The target was an FHA domain-containing protein from Psathyrellaceae.

Target sequence: MPTLFINLSPAKDSFAFTPKHLNLSNGPIILGSADQTGTQGEPSRESLPHNGWFGPLPTPPPSKKSSNPVEEIYPLSLSAMHAKIWMQGGKVFISDMGAAFKTFVNGACVTNEMELRSGDLLALGSKIPRNRNTPAHITDDQLKPLVAVITIS

Starting minibinder sequence: NYKKMMKKLAKLAKKVVKKLMKKNGGEVTLKEFLKAMKKLLPKLPPIYKRSLYQIFFFVLAEIEAEN

This is the structural model for those sequences.
Amino acid sequence: MPTLFINLSPAKDSFAFTPKHLNLSNGPIILGSADQTGTQGEPSRESLPHNGWFGPLPTPPPSKKSSNPVEEIYPLSLSAMHAKIWMQGGKVFISDMGAAFKTFVNGACVTNEMELRSGDLLALGSKIPRNRNTPAHITDDQLKPLVAVITIS
Amino acid sequence: NYKKMMKKLAKLAKKVVKKLMKKNGGEVTLKEFLKAMKKLLPKLPPIYKRSLYQIFFFVLAEIEAEN
């Protein structure tokens, strides 16, 4: 049985991320925002090279010793459960899980399941325009979508 | 279902943002939005609380596109 991997490499102007190497042979993988805090009954979603969790999130919980909160940088357009990828019949498919900023493959909005192919540009979210209601501490990087070049092997 | 909850949150958030903008002469802060949403949904599970940040910016973009 062939093993099927998908690589996600950051595209130009993407929110910065370390490339992913995801094994689809063991079932679907959810792509979404990382969450390292984990609570009773809610497992943490730590960002690792072999999972679909992106970005350094969330703000660390307050400890019993006071400390200044660590500044968080994360892609604002990336939902916690953004998209799902899976293999079927030797092909790789993606669907959007109800993300507010949507999912795009080569600029086309994913409304149903869609096949991914090597060379495709996958956008998790879309660019958020800066305006007078945008808080001053929000960086240009946080307004960028997460855009990946897809390689299937 | 996560997808259904996200749709409900986006609809509610849009109403909240529009109400706050009307009250504040076309402006709204993230802090005001989060306070209003916390009051309306005090038992929101943690996975959805982080989504409120994203939804705020989504709703702001939608409203600006309408104008």

All structures here were computed, so every effect on binding is a prediction rather than a measurement.

The first design combined E27R, P46G, Q54Y and F58S, and was predicted to bind more weakly. On the binder's third helix, Gln54 had hydrogen-bonded to the backbone of target Leu78, while Phe58 rested against target Ala100 and Phe101. Serine gave up most of that nonpolar surface, but the variant could not be placed reliably and the cause remained uncertain.

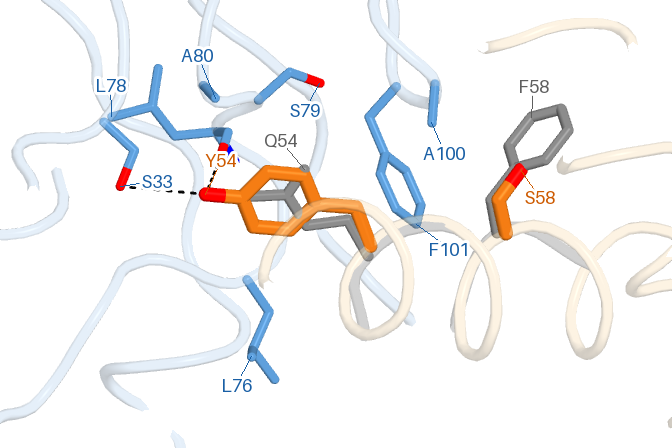
Q54Y and F58S near target Leu78, Ala100 and Phe101, with old side chains gray, new ones orange and target residues blue. Here and below, any dashes link polar atoms that lie close in one sampled model; the text counts only contacts that most of the models share.

I47V with F57M was predicted to be tolerated. Valine only grazed the target where Ile47 had lain against Ala80 and Met81. Phe57 had filled a hydrophobic patch of target Leu76, Ile128, Pro135 and Ile138, whereas methionine met Ile128 and Thr134. Gains elsewhere, including a hydrogen bond from binder Gln54 to target Ser79, may have compensated. The parent sequence was kept.

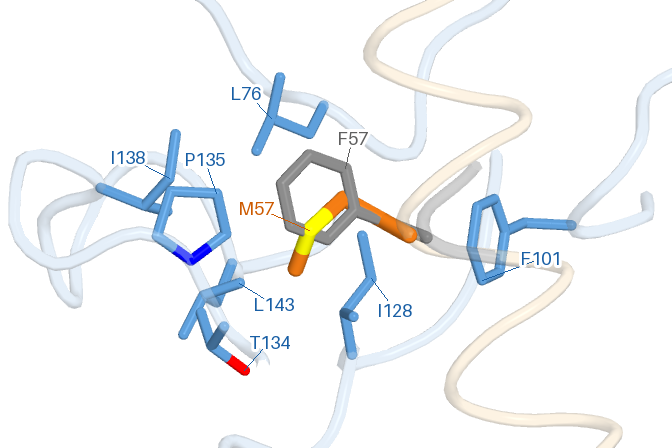
F57M among target Leu76, Ile128, Thr134, Pro135 and Ile138.

E32Q and P46K left predicted binding about the same, and neither was retained. Position 32, on the second helix, made no lasting contact either way. Lys46 formed a salt bridge with target Asp35 where proline had offered nothing, yet this brought no clear benefit.

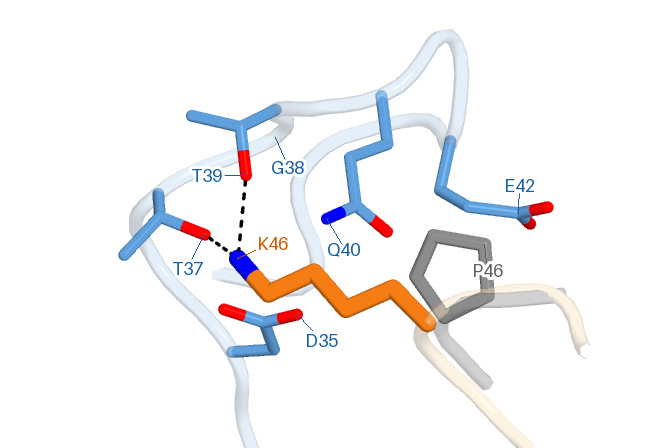
P46K beside target Asp35 and Gln40.

With K3G, Q54Y, F57W and E64H, the modelled interface deteriorated. Binder Lys3 had leaned on target Met97 and Gly98, and Glu64 had hydrogen-bonded to target Asn131. Glycine removed a side chain and the larger rings may have crowded the site, though no dependable arrangement emerged to confirm this.

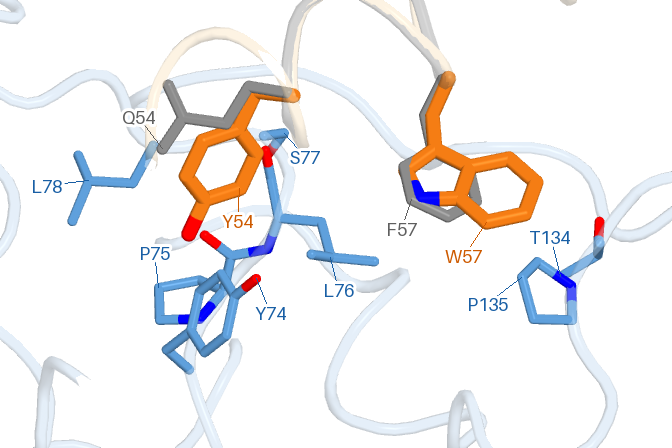
F57W and Q54Y overlaid on the parent pose, near target Leu76, Leu78 and Pro135.

The swaps E27L, Q54F, F57I and E64L were together predicted to be damaging. The side chains at 54 and 64 could no longer hydrogen-bond, and isoleucine replaced the ring that had covered the target's Leu76 patch. The binding mode was unresolved, but simply adding hydrophobic residues had not helped.

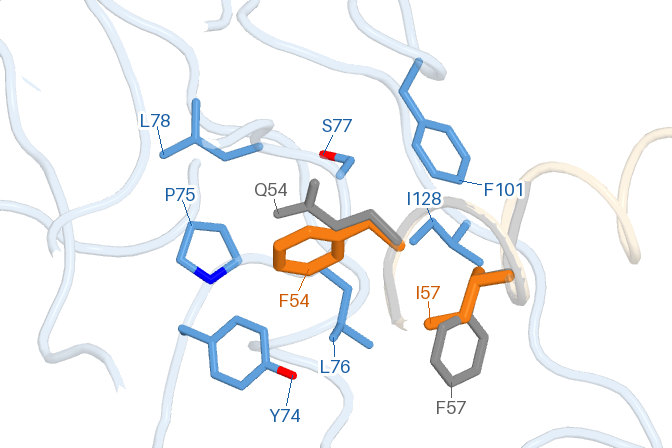
F57I and Q54F overlaid on the parent pose, near target Leu76, Leu78 and Ile128.

Weaker binding was predicted for Y2E, G26L, V28S and L30Y. Tyr2, on the first helix, had touched target Met81 and bonded to its backbone, while the backbone of Val28, in a binder loop, bonded to target Asn133. Either a charge beside methionine or a disturbed loop could have been responsible, as the model settled on no clear placement.

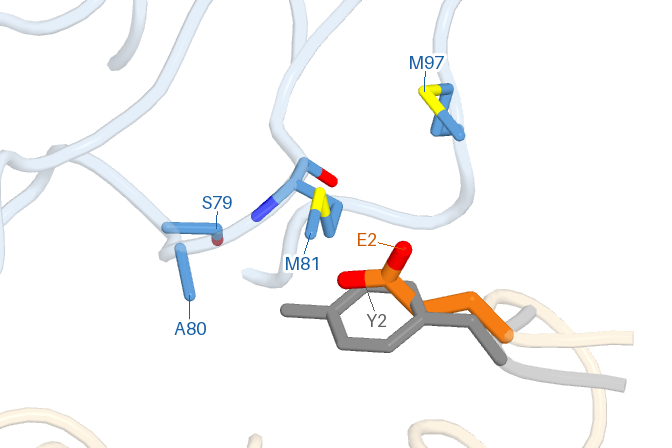
Y2E overlaid on the parent pose, beside target Ala80 and Met81.

Y2M, L30M and P46N made little difference to the modelled interface. Met2 lost tyrosine's hydrogen bond but stayed against target Met81, suggesting that nonpolar contact could suffice there. Met30 gave up a faint contact with target Pro135, and Asn46 gained a hydrogen bond to target Gln40. The parent sequence stood.

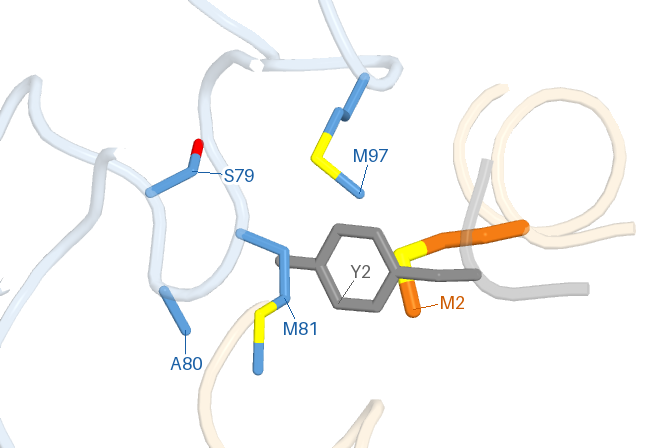
Y2M beside target Met81 and Met97.

Y2M, K3Q and M6S, all on the first helix, were also predicted to be tolerated, and were not adopted. Met2 again met target Met81, Gln3 kept target Gly98 but lost Met97, and Ser6 dropped a marginal contact with Gly98. This end of the binder seemed fairly forgiving.

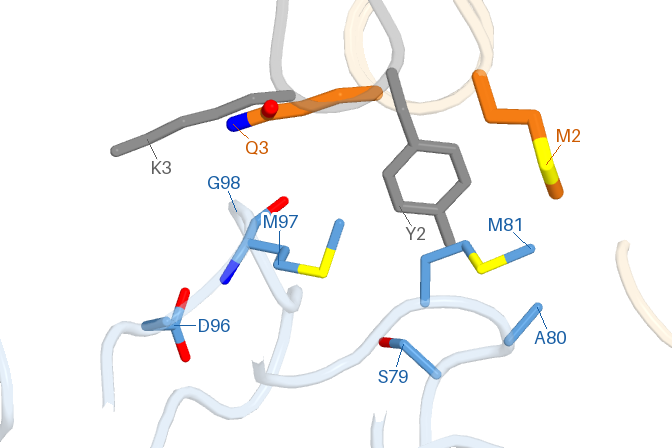
Y2M and K3Q near target Met81, Met97 and Gly98.

The design with E27K, P46K, R50E and A61M was predicted to bind more tightly and became the parent sequence. Arg50 had paired with target Glu72; Glu50 paired with target Arg45 instead, despite lying near the like-charged Asp35, which binder Lys46 now engaged. Met61 reached target Phe101, where alanine had touched Pro129, and position 27 remained peripheral. Binder Gln54 also gained hydrogen bonds to target Ser77 and Ser79. Since P46K had earlier appeared neutral, the gain probably needed the other swaps.

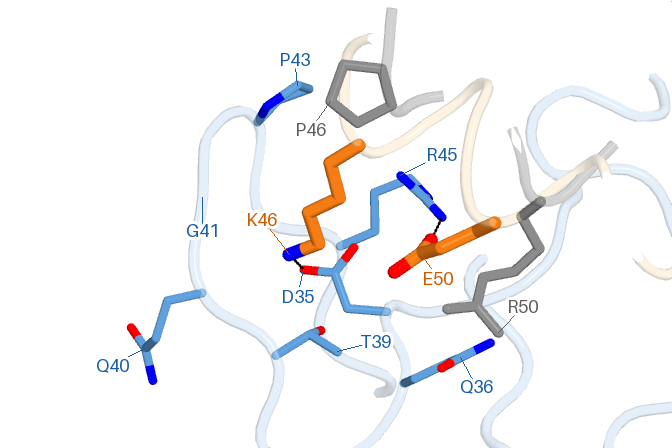
R50E and P46K near target Asp35, Gly41 and Arg45.

V28I, I47V, E50L and F58L were predicted to be severely damaging. Leucine could not sustain Glu50's salt bridge to target Arg45, and the swaps at 47 and 58 shrank side chains that had covered target Ala80 and Phe101. Without a trustworthy pose, these losses could not be weighed separately.

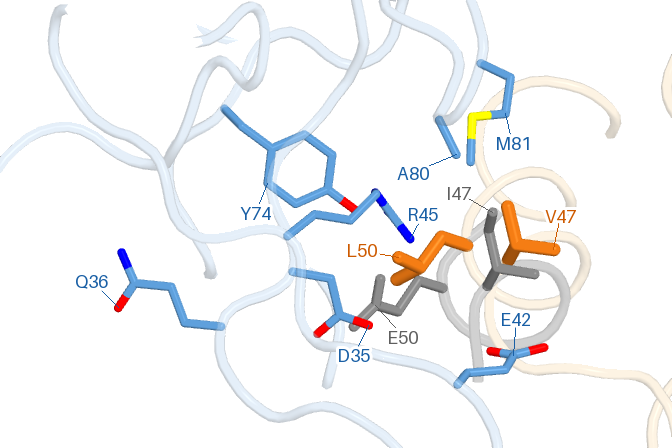
E50L and I47V near target Asp35, Arg45, Ala80 and Met81.

The modelled interface deteriorated with F58K and E64D. Lys58 still lay against target Ala100 and Phe101, and Asp64 gained a hydrogen bond to target Asn131 and a salt bridge to Arg132. However, binder Gln54 lost its bonds to target Ser77 and Ser79, so gains at the edge may have come at the center's expense.

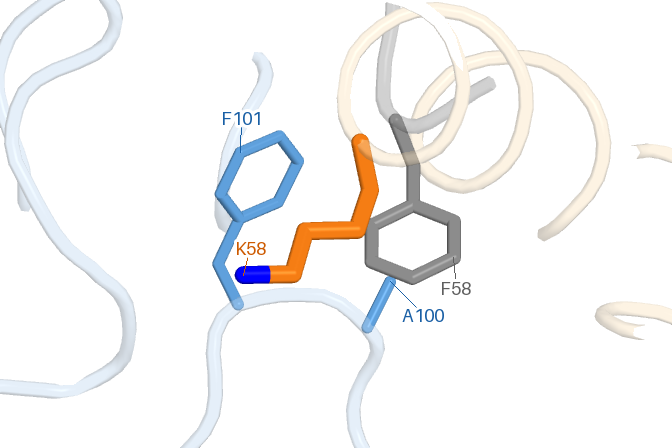
F58K beside target Ala100 and Phe101.

A design carrying V28L, I47K, E50Q and Q54N was predicted to bind more weakly. Leu28 lost the backbone bond to target Asn133, and Lys47 left target Ala80 and Met81 for Glu42. The shorter Asn54 kept its bond to target Leu76 but lost those to Ser77, Leu78 and Ser79. Neutral Gln50 gave up the salt bridge to target Arg45, and binder Lys46 released target Asp35, a plausible further cost.

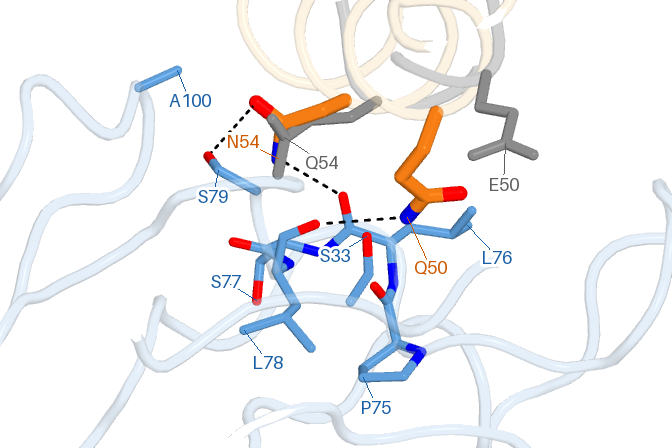
Q54N and E50Q with target Leu76, Ser77, Leu78 and Ser79.

A10I with Q54V was predicted to be advantageous, and both were carried forward. Ile10 brought the first helix into light contact with target Ala100, which alanine had not reached. Val54 surrendered all of glutamine's hydrogen bonds but still sat against target Phe101, while binder Glu50 gained a bond to the backbone of target Gln36. A compact nonpolar side chain may suit position 54, although its effect was not isolated.

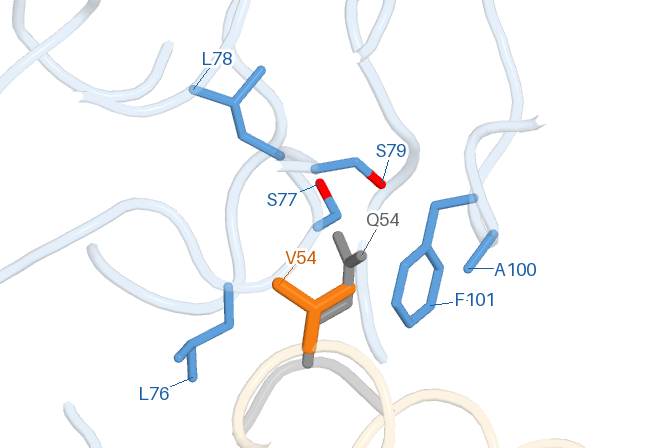
Q54V near target Leu76, Ser79 and Phe101.

With L20I, S51D and F58K, the modelled interface improved, giving a new parent sequence. Position 20 stayed away from the target. Ser51 had only brushed target Ala80, whereas Asp51 sat against it and bonded to its backbone. Lys58 preserved phenylalanine's contacts with target Ala100 and Phe101 and added a bond to the Ala100 backbone, as suits a hydrocarbon stem with a polar tip. Binder Ile10 also settled onto Ala100. F58K had appeared in a weaker design before, so its value may depend on accompanying residues.

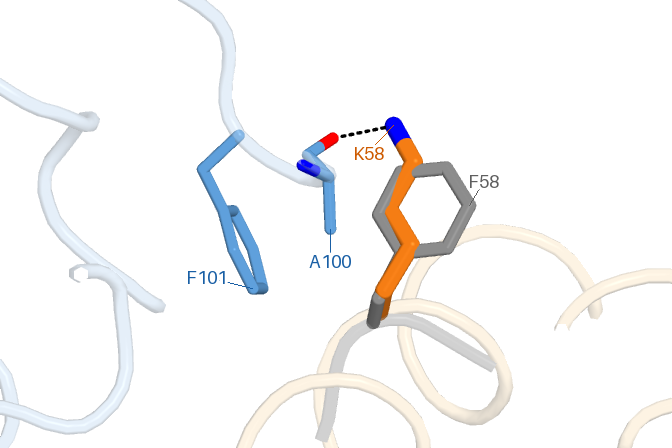
F58K with target Ala100 and Phe101.

Far weaker binding was predicted for I47M with D51K. Position 47 shifted from target Arg45 and Ala80 to Met81. Lys51 bonded to target Ser33 and the Leu78 backbone but lost aspartate's bond to Ala80. Farther away, binder Phe57 lost target Ile138, and Gly26 switched from target Asn133 to Arg132. The long, oppositely charged side chain may have displaced the helix, though I47M could have contributed.

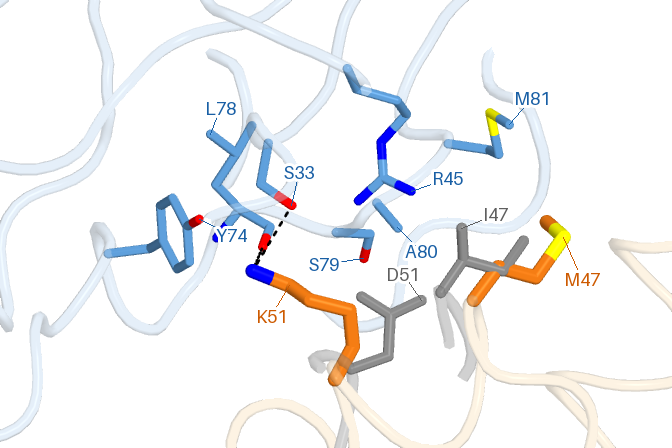
D51K and I47M near target Ser33, Arg45, Leu78, Ala80 and Met81.

G26S, V54D, M61F and E64I were predicted to be highly damaging. Val54 had nestled between target Leu76 and Phe101, where burying an aspartate would probably be costly. The swaps also altered Gly26, whose backbone bonded to target Asn133, and Met61, which spanned target Phe101 and Pro129. No credible pose remained to separate these effects.

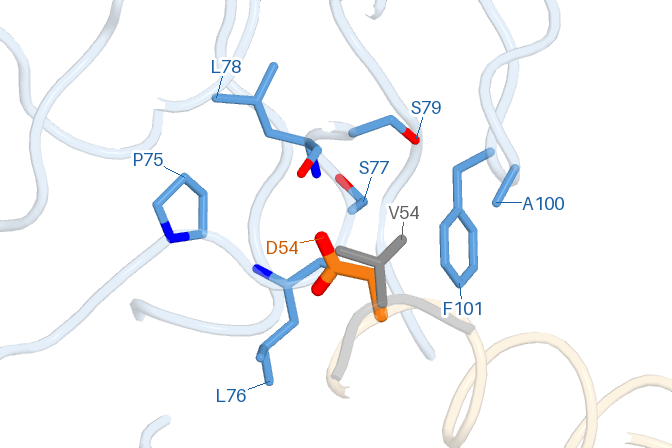
V54D overlaid on the parent pose, near target Leu76 and Phe101.

The best design overall carried A10I, L20I, E27K, P46K, R50E, S51D, Q54V, F58K and A61M. It had a confidently modelled interface and was predicted to bind far more tightly than the start.

Final sequence: NYKKMMKKLIKLAKKVVKKIMKKNGGKVTLKEFLKAMKKLLPKLPKIYKEDLYVIFFKVLMEIEAEN

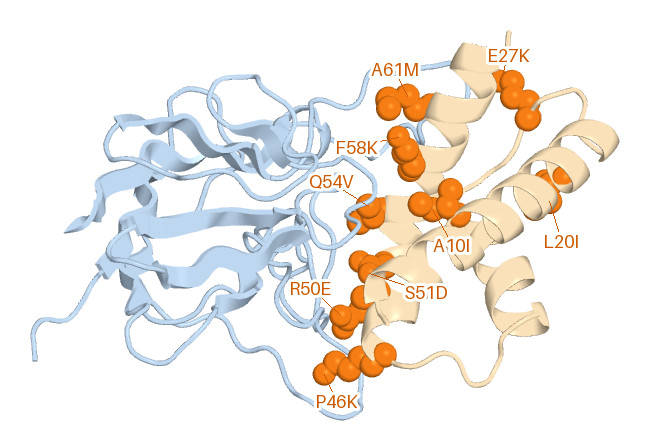
The final complex, with the target pale blue, the binder pale orange and side chains differing from the start as orange spheres.

The predictions favored a third helix with a nonpolar center: compact Val54, Phe57 and flexible Met61 covering target Leu76, Phe101, Ile128 and their neighbors. Around it, they favored Lys46 and Glu50 opposite target Asp35 and Arg45, Ile47 and Asp51 at target Ala80, and Lys58 and Ile10 at target Ala100. Tyrosine or methionine at position 2 suited target Met81, and the loop at Gly26 and Val28 held target Asn133 through its backbone.

Designs fared worse with an aromatic ring or a charge at 54, lysine at 47 or 51, a neutral residue replacing Glu50, or substitutions at 26 and 28. These swaps always came with others, so each warning is tentative. Extra hydrogen bonds and salt bridges did not guarantee tighter predicted binding, and seemed most useful when the surrounding fit was preserved.